The starting design is a helical minibinder of 86 residues, modelled against a bacterial DUF4143 domain-containing protein.

Target sequence: MSLPLDLHPSPEAERLIRLIGSARVDLSTEAAAQRGLARLFDADGLAYEAEVILSAADRIDFLVGRVGVEVKIGQPRRQILRQLERYAGSDRLDELLLVSSAPFPSGGFRAHGKPVFIISLSAGWL

Starting design: NLDKNNLSVDEYMEWLEEWEKEMQKAFDYFLDFFTKNILSDEEFIYELSKYTEEELDFIDEELDISDDPELKLLKRQFKMHRRLLQ

This is the structural model for those sequences.
Amino acid sequence: MSLPLDLHPSPEAERLIRLIGSARVDLSTEAAAQRGLARLFDADGLAYEAEVILSAADRIDFLVGRVGVEVKIGQPRRQILRQLERYAGSDRLDELLLVSSAPFPSGGFRAHGKPVFIISLSAGWL
Amino acid sequence: NLDKNNLSVDEYMEWLEEWEKEMQKAFDYFLDFFTKNILSDEEFIYELSKYTEEELDFIDEELDISDDPELKLLKRQFKMHRRLLQ
């Protein structure tokens, strides 16, 4: 069965989206956000790899199974998306999850046939 | 009806461009309205309630990255009153 036009996260990606989306992560720097996510994953008992080499030129912040997770703070939105498109070409992952300080329009996209989901953590820091 | 959940990266970027234009309009209106009017706390909250969450997120980010000293009070008021919407 083919879901014709909807991006649907795998159970693992859905778990990550819910976990990260409910968290309060220090967004002051990418390094701080990465450490916050690592602590979150550890506390939840998730198995993950950090700073994973995808190619000679590319590293991704985390792999949770076949879900790549990348943190971006303060970069132009289009630049981020082109980087994620490049990452999606790797045989190491089947899904991508962006954790961003900047808001994005709701929804996601496919790159190299792989779904990319976006979590914006800038929302509601009051 | 275009399916926003199954776009190519290029299609998503085209949508992003349109989305950014709409968000910028909302931010420009926000600045114009809230810098030109003196509002009570209740009025401020009421006016904020007219914005979508996407618009509020965009406004929040734009105020955070701004160094304009004339917006310092507005930034504090926005963050304070936005908490009360939730």

The binder's first helix lies across target residues Arg77 to Glu85, in a helix, and Pro103 to Phe109, in a loop and the strand that follows. The binder's N-terminal loop pairs with that strand at target Arg110, while its third helix rests on target Ala102 and Pro103. All structures and binding effects described here are computed estimates that experiments would have to confirm. Each mutant is made from, and compared with, the best design so far, called the parent.

## Mutant 1: position 9

The mutation p.Val9Ile alters a first-helix residue that packs against target Glu85 and Phe109 and forms a backbone hydrogen bond with target Arg110. It yields a binder predicted to grip the target more firmly than the parent does. Ile9 keeps those contacts and also reaches target Leu81 and Ala111, so its extra carbon probably fills this largely hydrophobic patch more fully. This mutant becomes the parent.

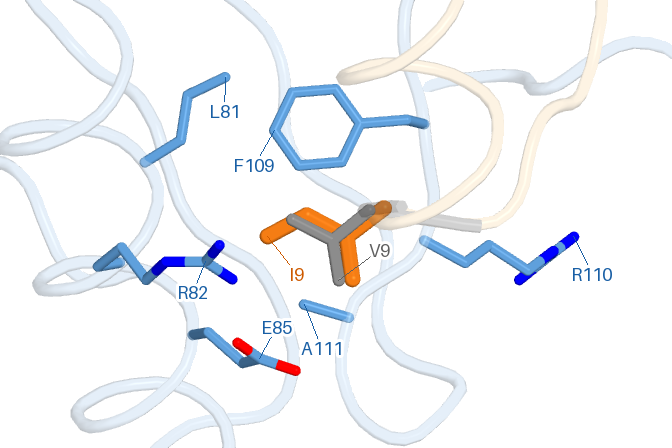
Close-up of p.Val9Ile, with the old side chain in gray, the new one in orange, and target residues including Leu81, Glu85, Phe109 and Ala111 in blue. In every panel, a dashed line is a polar contact in that particular model; some don't hold up in repeat predictions, and the text doesn't count them.

## Mutant 2: positions 6 and 20

This mutant combines p.Asn6Asp with p.Glu20Arg. Loop residue Asn6 hydrogen-bonds to target Arg110 and the backbone of target Leu5, while Glu20, in the first helix, forms a salt bridge with target Arg77. Predicted binding after these mutations is reduced. Asp6 trades the Leu5 bond for a salt bridge to Arg110, and Arg20 finds no stable partner. Reversing the charge that faces Arg77 is a plausible cause, although the mutations are not separated here.

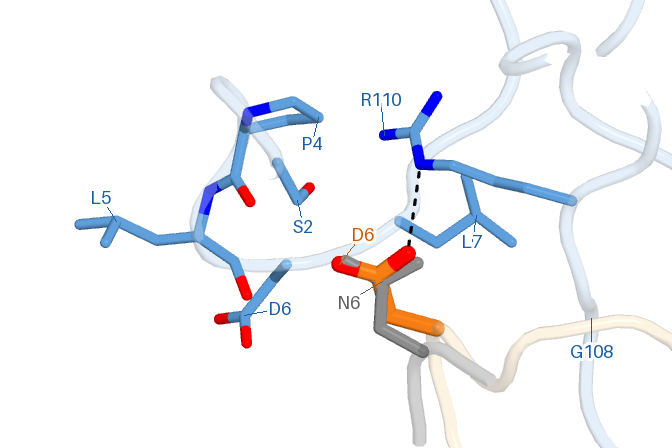
Close-up of p.Asn6Asp with target Leu5, Asp6, Gly108 and Arg110.

## Mutant 3: position 15

In the first helix, p.Trp15Tyr replaces a ring that rests on target Pro105 and Ser106. The binder ends up binding about as well as before in the model. Tyr15 keeps only the Pro105 contact, suggesting that a smaller aromatic ring suffices here. The parent is retained.

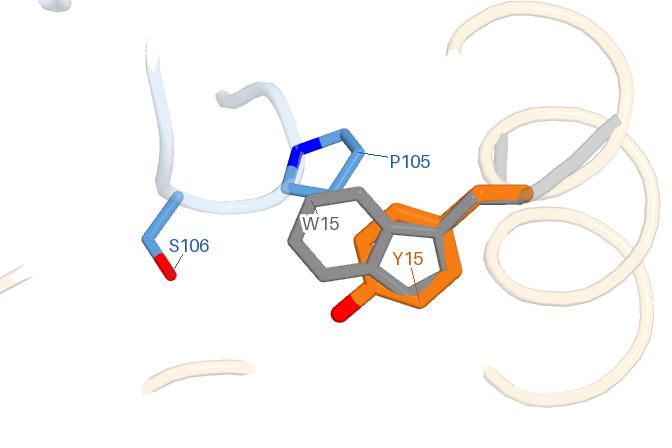
Close-up of p.Trp15Tyr with target Pro105 and Ser106.

## Mutant 4: positions 7 and 12

Here p.Leu7Trp accompanies p.Tyr12Trp. Binder Leu7 pairs through its backbone with target Arg110. Tyr12, in the first helix, packs against target Leu81, Pro105, Phe109 and Ile118 and hydrogen-bonds to the Pro105 backbone. Computed binding strength is far lower than for the parent. Trp7 preserves the backbone pairing, and Trp12 adds packing on target Phe104 but loses the hydrogen bond. Binder Asn6 also releases Arg110. The site may need tyrosine's size and hydroxyl, though Trp7 could share the blame.

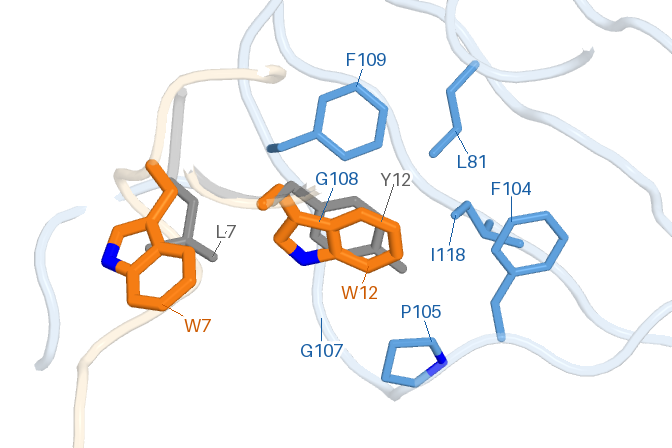
Close-up of p.Tyr12Trp and p.Leu7Trp with target Leu81, Phe104, Pro105, Phe109 and Ile118.

## Mutant 5: positions 13 and 15

The mutations are p.Met13Ile and p.Trp15Tyr. Met13 lies against Arg78, Leu81 and Arg82 of the target helix, and Trp15 against target Pro105 and Ser106. With the parent as reference, the prediction is equivalent binding. Tyr15 again touches only Pro105. Ile13 keeps Leu81 and Arg82 but leaves Arg78, which forms a salt bridge with binder Glu17 and may thereby offset the loss. Neither mutation is carried forward.

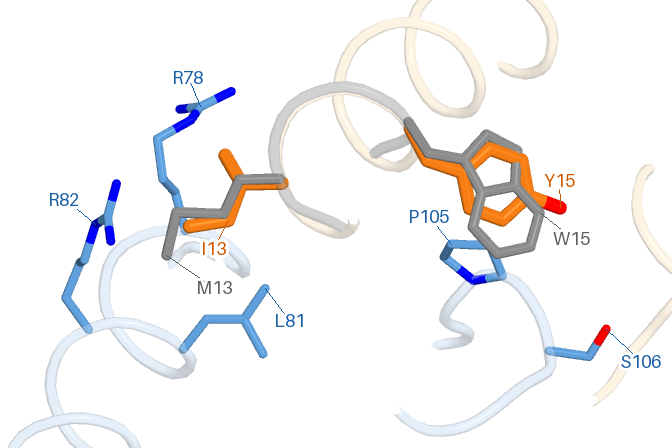
Close-up of p.Met13Ile and p.Trp15Tyr with target Arg78, Leu81, Arg82, Pro105 and Ser106.

## Mutant 6: positions 6 and 15

This mutant pairs p.Asn6Asp with p.Trp15Tyr, changing the residues that contact target Leu5 and Arg110, and target Pro105 and Ser106, respectively. Its affinity is estimated to be close to the parent's. Asp6 forms a salt bridge with Arg110 but loses Leu5, apparently an even exchange, and Tyr15 stays on Pro105. The tolerance of Asp6 here points to Arg20 as the likelier liability in mutant 2.

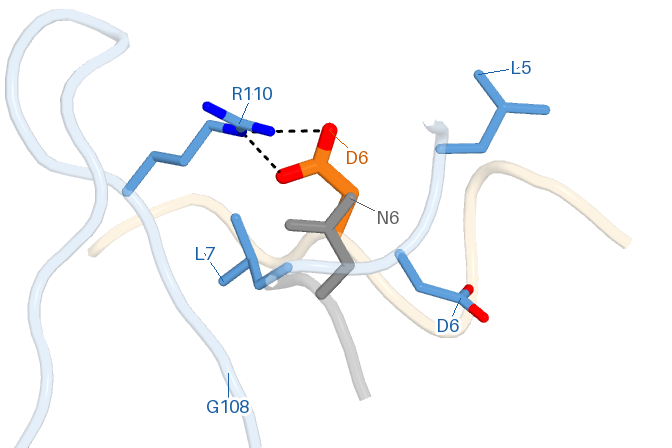
Close-up of p.Asn6Asp with target Leu5, Leu7, Gly108 and Arg110.

## Mutant 7: positions 6 and 20

The mutations p.Asn6Leu and p.Glu20Gln replace a hydrogen-bond partner of target Leu5 and Arg110 and the salt-bridge partner of target Arg77. They yield a binder expected to hold the target less firmly than the parent does. Leu6 only grazes target Pro4 and Arg110, and Gln20 scarcely meets Arg77. Leucine's side chain cannot hydrogen-bond and glutamine has no charge, so either lost interaction could account for the decline.

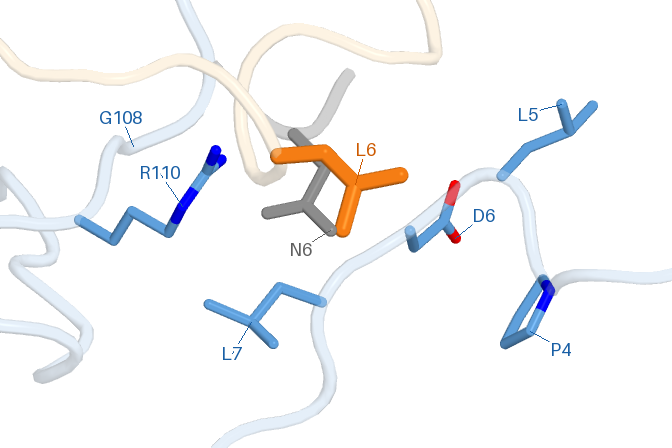
Close-up of p.Asn6Leu with target Pro4, Leu5 and Arg110.

## Mutant 8: positions 5 and 12

Here p.Asn5His joins p.Tyr12Trp. Loop residue Asn5 brushes target Asp6, Leu7 and Gly108, while Tyr12 sits among target Leu81, Pro105, Phe109 and Ile118, bonded to the Pro105 backbone. Modelled binding after these mutations is sharply reduced. His5 remains as peripheral as Asn5, and Trp12 again gains target Phe104 while losing the hydrogen bond. Trp12 is never tested alone, but its presence in both large losses makes it the probable cause.

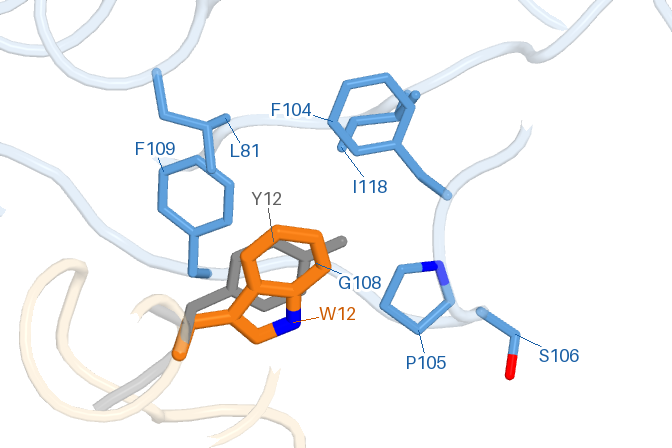
Close-up of p.Tyr12Trp with target Leu81, Phe104, Pro105, Phe109 and Ile118.

## Mutant 9: positions 7 and 9

This mutant carries p.Leu7Phe and p.Ile9Tyr. Both original residues make backbone hydrogen bonds with target Arg110, and Ile9 also packs against target Leu81, Glu85, Phe109 and Ala111. The binder is predicted to end up binding about as well as before. The backbone bonds persist, Phe7 gains Phe109, and Tyr9 loses Ala111. This region seems to accommodate aromatic rings, though a gain and a loss may be cancelling. The parent stands.

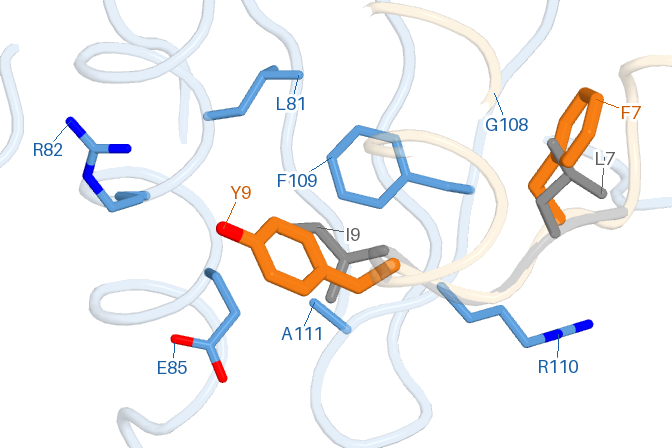
Close-up of p.Ile9Tyr and p.Leu7Phe with target Leu81, Glu85, Phe109, Arg110 and Ala111.

## Mutant 10: position 19

The mutation p.Trp19Val removes a first-helix ring that spans target Arg77, Pro103, Phe104 and Pro105. Binding strength appears lower than the parent's in the prediction. Val19 loses all these partners and touches target Trp125 instead. Valine is presumably too small to cover the proline-rich surface, and new contacts with the target's C-terminal end do not compensate.

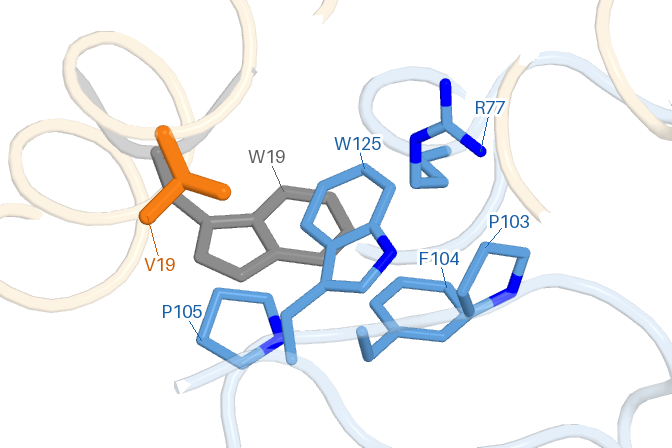
Close-up of p.Trp19Val with target Arg77, Pro103, Phe104, Pro105 and Trp125.

## Mutant 11: position 41

In the second helix, p.Asp41Ser changes a residue with no persistent target contact. The computed comparison with the parent shows equivalent binding. Ser41 also stays clear of the target, which probably explains the lack of effect. The mutation is not kept.

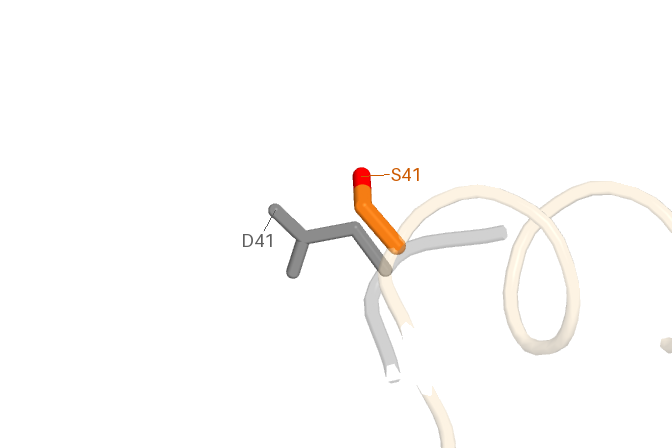
Close-up of p.Asp41Ser, with no target residue near enough to be drawn.

## Mutant 12: positions 7 and 20

The mutations p.Leu7Met and p.Glu20Asp affect the backbone partner of target Arg110 and the salt-bridge partner of target Arg77. This mutant's affinity is estimated to be lower than the parent's. Both interactions survive, but binder Trp19 no longer packs against Arg77, and binder Asn6 and Asp57 also lose contacts. The shorter acid may hold Arg77 in a less favorable position, although an effect of Met7 cannot be excluded.

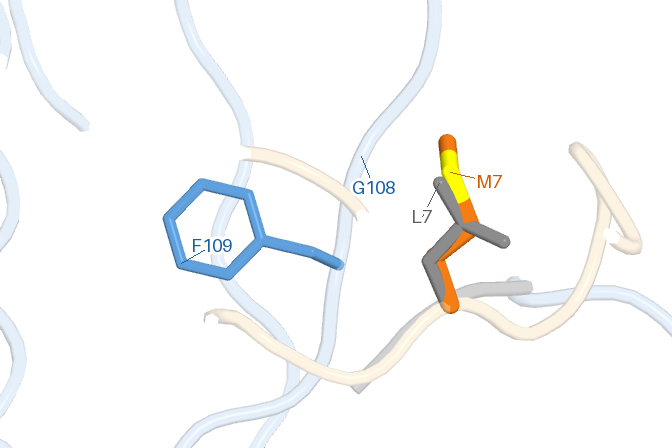
Close-up of p.Leu7Met with target Gly108 and Phe109.

## Mutant 13: positions 15 and 16

Here p.Trp15Val is combined with its first-helix neighbor p.Leu16Phe. Trp15 covers target Pro105 and Ser106, and Leu16 packs against target Arg77 and Pro105. The pair yields a binder with a weaker predicted grip than the parent's. Val15 keeps only Pro105, while Phe16 extends to target Arg78 and Leu81. Meanwhile, binder Ile9 loses Leu81 and binder Tyr12 loses target Ile118. Phe16 may crowd the helix out of its seat, or the loss of the ring at position 15 may be responsible.

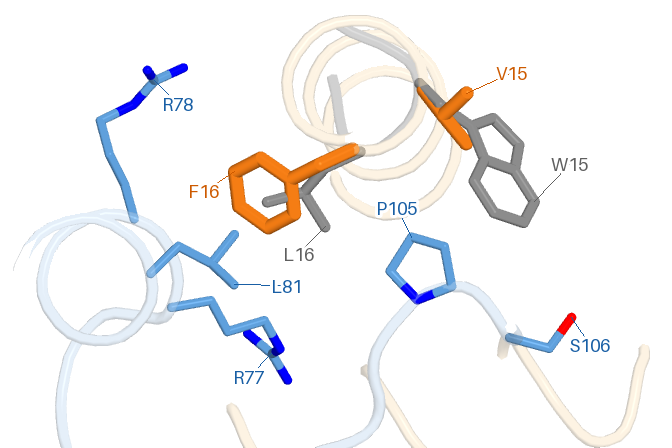
Close-up of p.Leu16Phe and p.Trp15Val with target Arg77, Arg78, Leu81, Pro105 and Ser106.

## Mutant 14: positions 3 and 61

This mutant combines p.Asp3Asn with p.Glu61His. Loop residue Asp3 has no lasting target contact in the parent, though it lies near the like-charged target Asp6 in the starting design. Glu61, in the third helix, rests on target Ala102 and Pro103. Predicted binding after these mutations is improved.

Asn3 hydrogen-bonds to target Asp6, and His61 keeps the same partners as Glu61. The binder's loop also engages more closely, with Asn6 packing on target Leu7 and bonding to the backbone of target Gly108. Removing a negative charge near Asp6 may let the loop settle, and histidine may suit the nonpolar Ala102 and Pro103 better than an acid does. Neither can be credited alone, and both pass into the new parent.

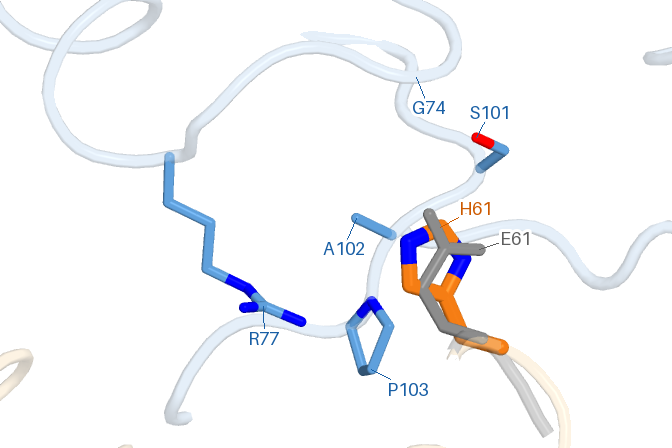
Close-up of p.Glu61His with target Arg77, Ser101, Ala102 and Pro103.

## Mutant 15: position 58

The mutation p.Phe58Gln replaces a third-helix ring that packs against target Pro103. In the model, the binder ends up binding much as before. Gln58 keeps that contact and adds a hydrogen bond to target Arg77, while binder Asn6 and Arg83 lose bonds to the target backbone. An aromatic ring seems dispensable here, but the mutation is not carried forward.

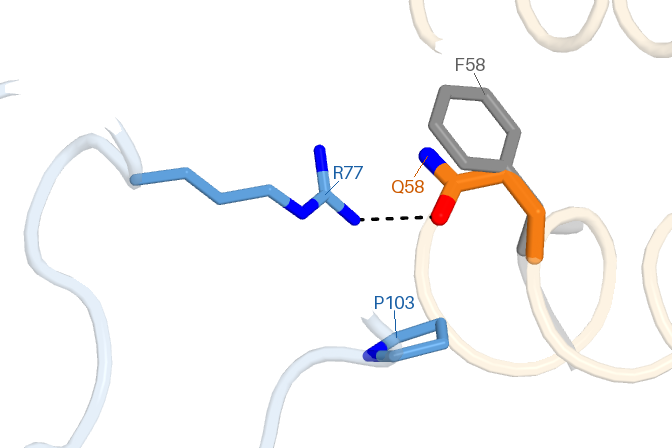
Close-up of p.Phe58Gln with target Arg77 and Pro103.

## Mutant 16: position 20

Tested alone, p.Glu20Asp shortens the side chain that forms a salt bridge with target Arg77. Computed binding strength is lower than for the parent. Asp20 still makes the bridge, but binder Asn6 and Leu7 lose their backbone bonds to target Gly108. The contacts do not clearly explain this distant effect. Together with mutant 12, the result suggests that glutamate's length matters as well as its charge.

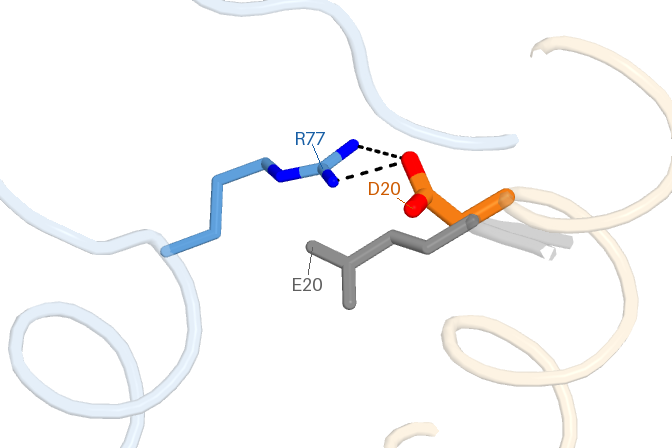
Close-up of p.Glu20Asp with target Arg77.

## Mutant 17: positions 4 and 16

The mutations are p.Lys4Leu and p.Leu16His. Loop residue Lys4 only skims target Ser106, Gly107 and Gly108, while Leu16 packs against target Arg77 and Pro105. Against the parent, predicted binding is much worse. Leu4 packs on target Leu7, and His16 adds a hydrogen bond to Arg77 and a contact with target Phe104. However, the binder shifts on the target, and its Asn3 and Asn5 lose their hold on target Asp6 and Leu7. A polar ring may fit poorly in leucine's place, or Leu4 may redirect the loop.

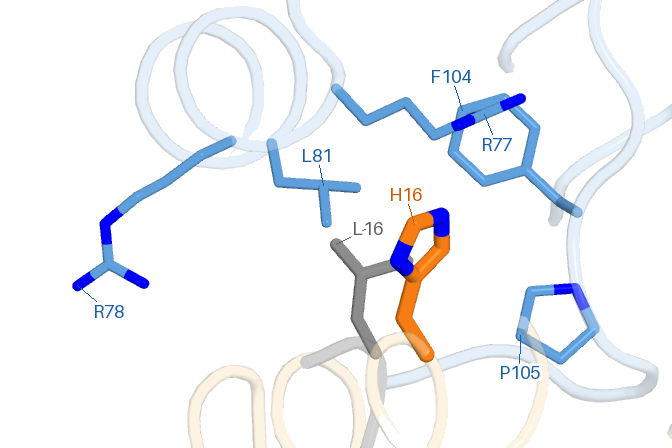
Close-up of p.Leu16His with target Arg77, Leu81, Phe104 and Pro105.

## Mutant 18: position 5

The mutation p.Asn5Asp alters a loop residue that packs against target Asp6 and pairs with the backbone of target Leu7. The mutant's affinity is estimated to be close to the parent's. Asp5 keeps both contacts but places a like charge beside Asp6, and binder hydrogen bonds to Asp6 and target Gly108 disappear. The contacts do not explain why this costs so little. The parent is retained.

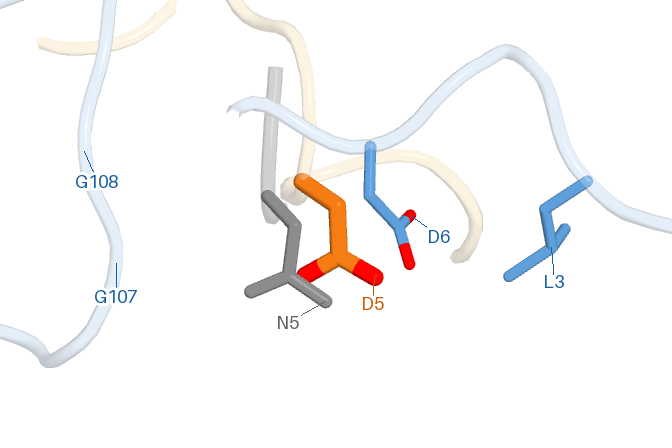
Close-up of p.Asn5Asp with target Leu3, Asp6, Gly107 and Gly108.

## The final design and what the target favors

The best design is mutant 14, which carries p.Asp3Asn, p.Val9Ile and p.Glu61His. Its interface is modelled with confidence, and it is predicted to bind far better than the starting design.

Final design: NLNKNNLSIDEYMEWLEEWEKEMQKAFDYFLDFFTKNILSDEEFIYELSKYTEEELDFIDHELDISDDPELKLLKRQFKMHRRLLQ

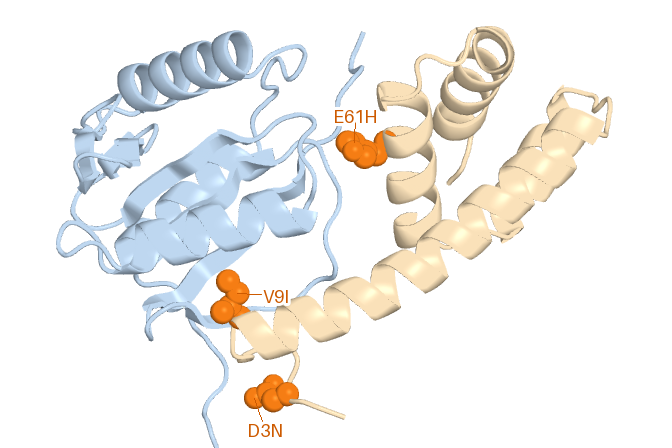
The whole final complex, with the target in pale blue, the binder in pale orange, and side chains that differ from the start as orange spheres.

The predictions favor an interface carried by the binder's first helix. Position 9 prefers isoleucine to valine against target Leu81, Phe109 and Ala111. Position 12 appears to need tyrosine, whose hydroxyl can reach the backbone of target Pro105. Position 19 favors the broad ring of tryptophan over target Pro103 to Pro105, and position 20 favors glutamate opposite target Arg77. Leucine remains the safest choice at position 16, although its replacements are tested only in pairs.

Around this core, the models favor backbone pairing with target Arg110, asparagine or aspartate at binder position 6, and Asn3 together with His61. They tolerate tyrosine at position 15, isoleucine alongside it at 13, and glutamine at 58. They argue against tryptophan at 12, a side chain as small as valine at 19, and a shorter, neutral or positive residue at 20. Added contacts alone are a poor guide, since Trp12, Phe16 and His16 all touch more of the target in mutants predicted to bind less well.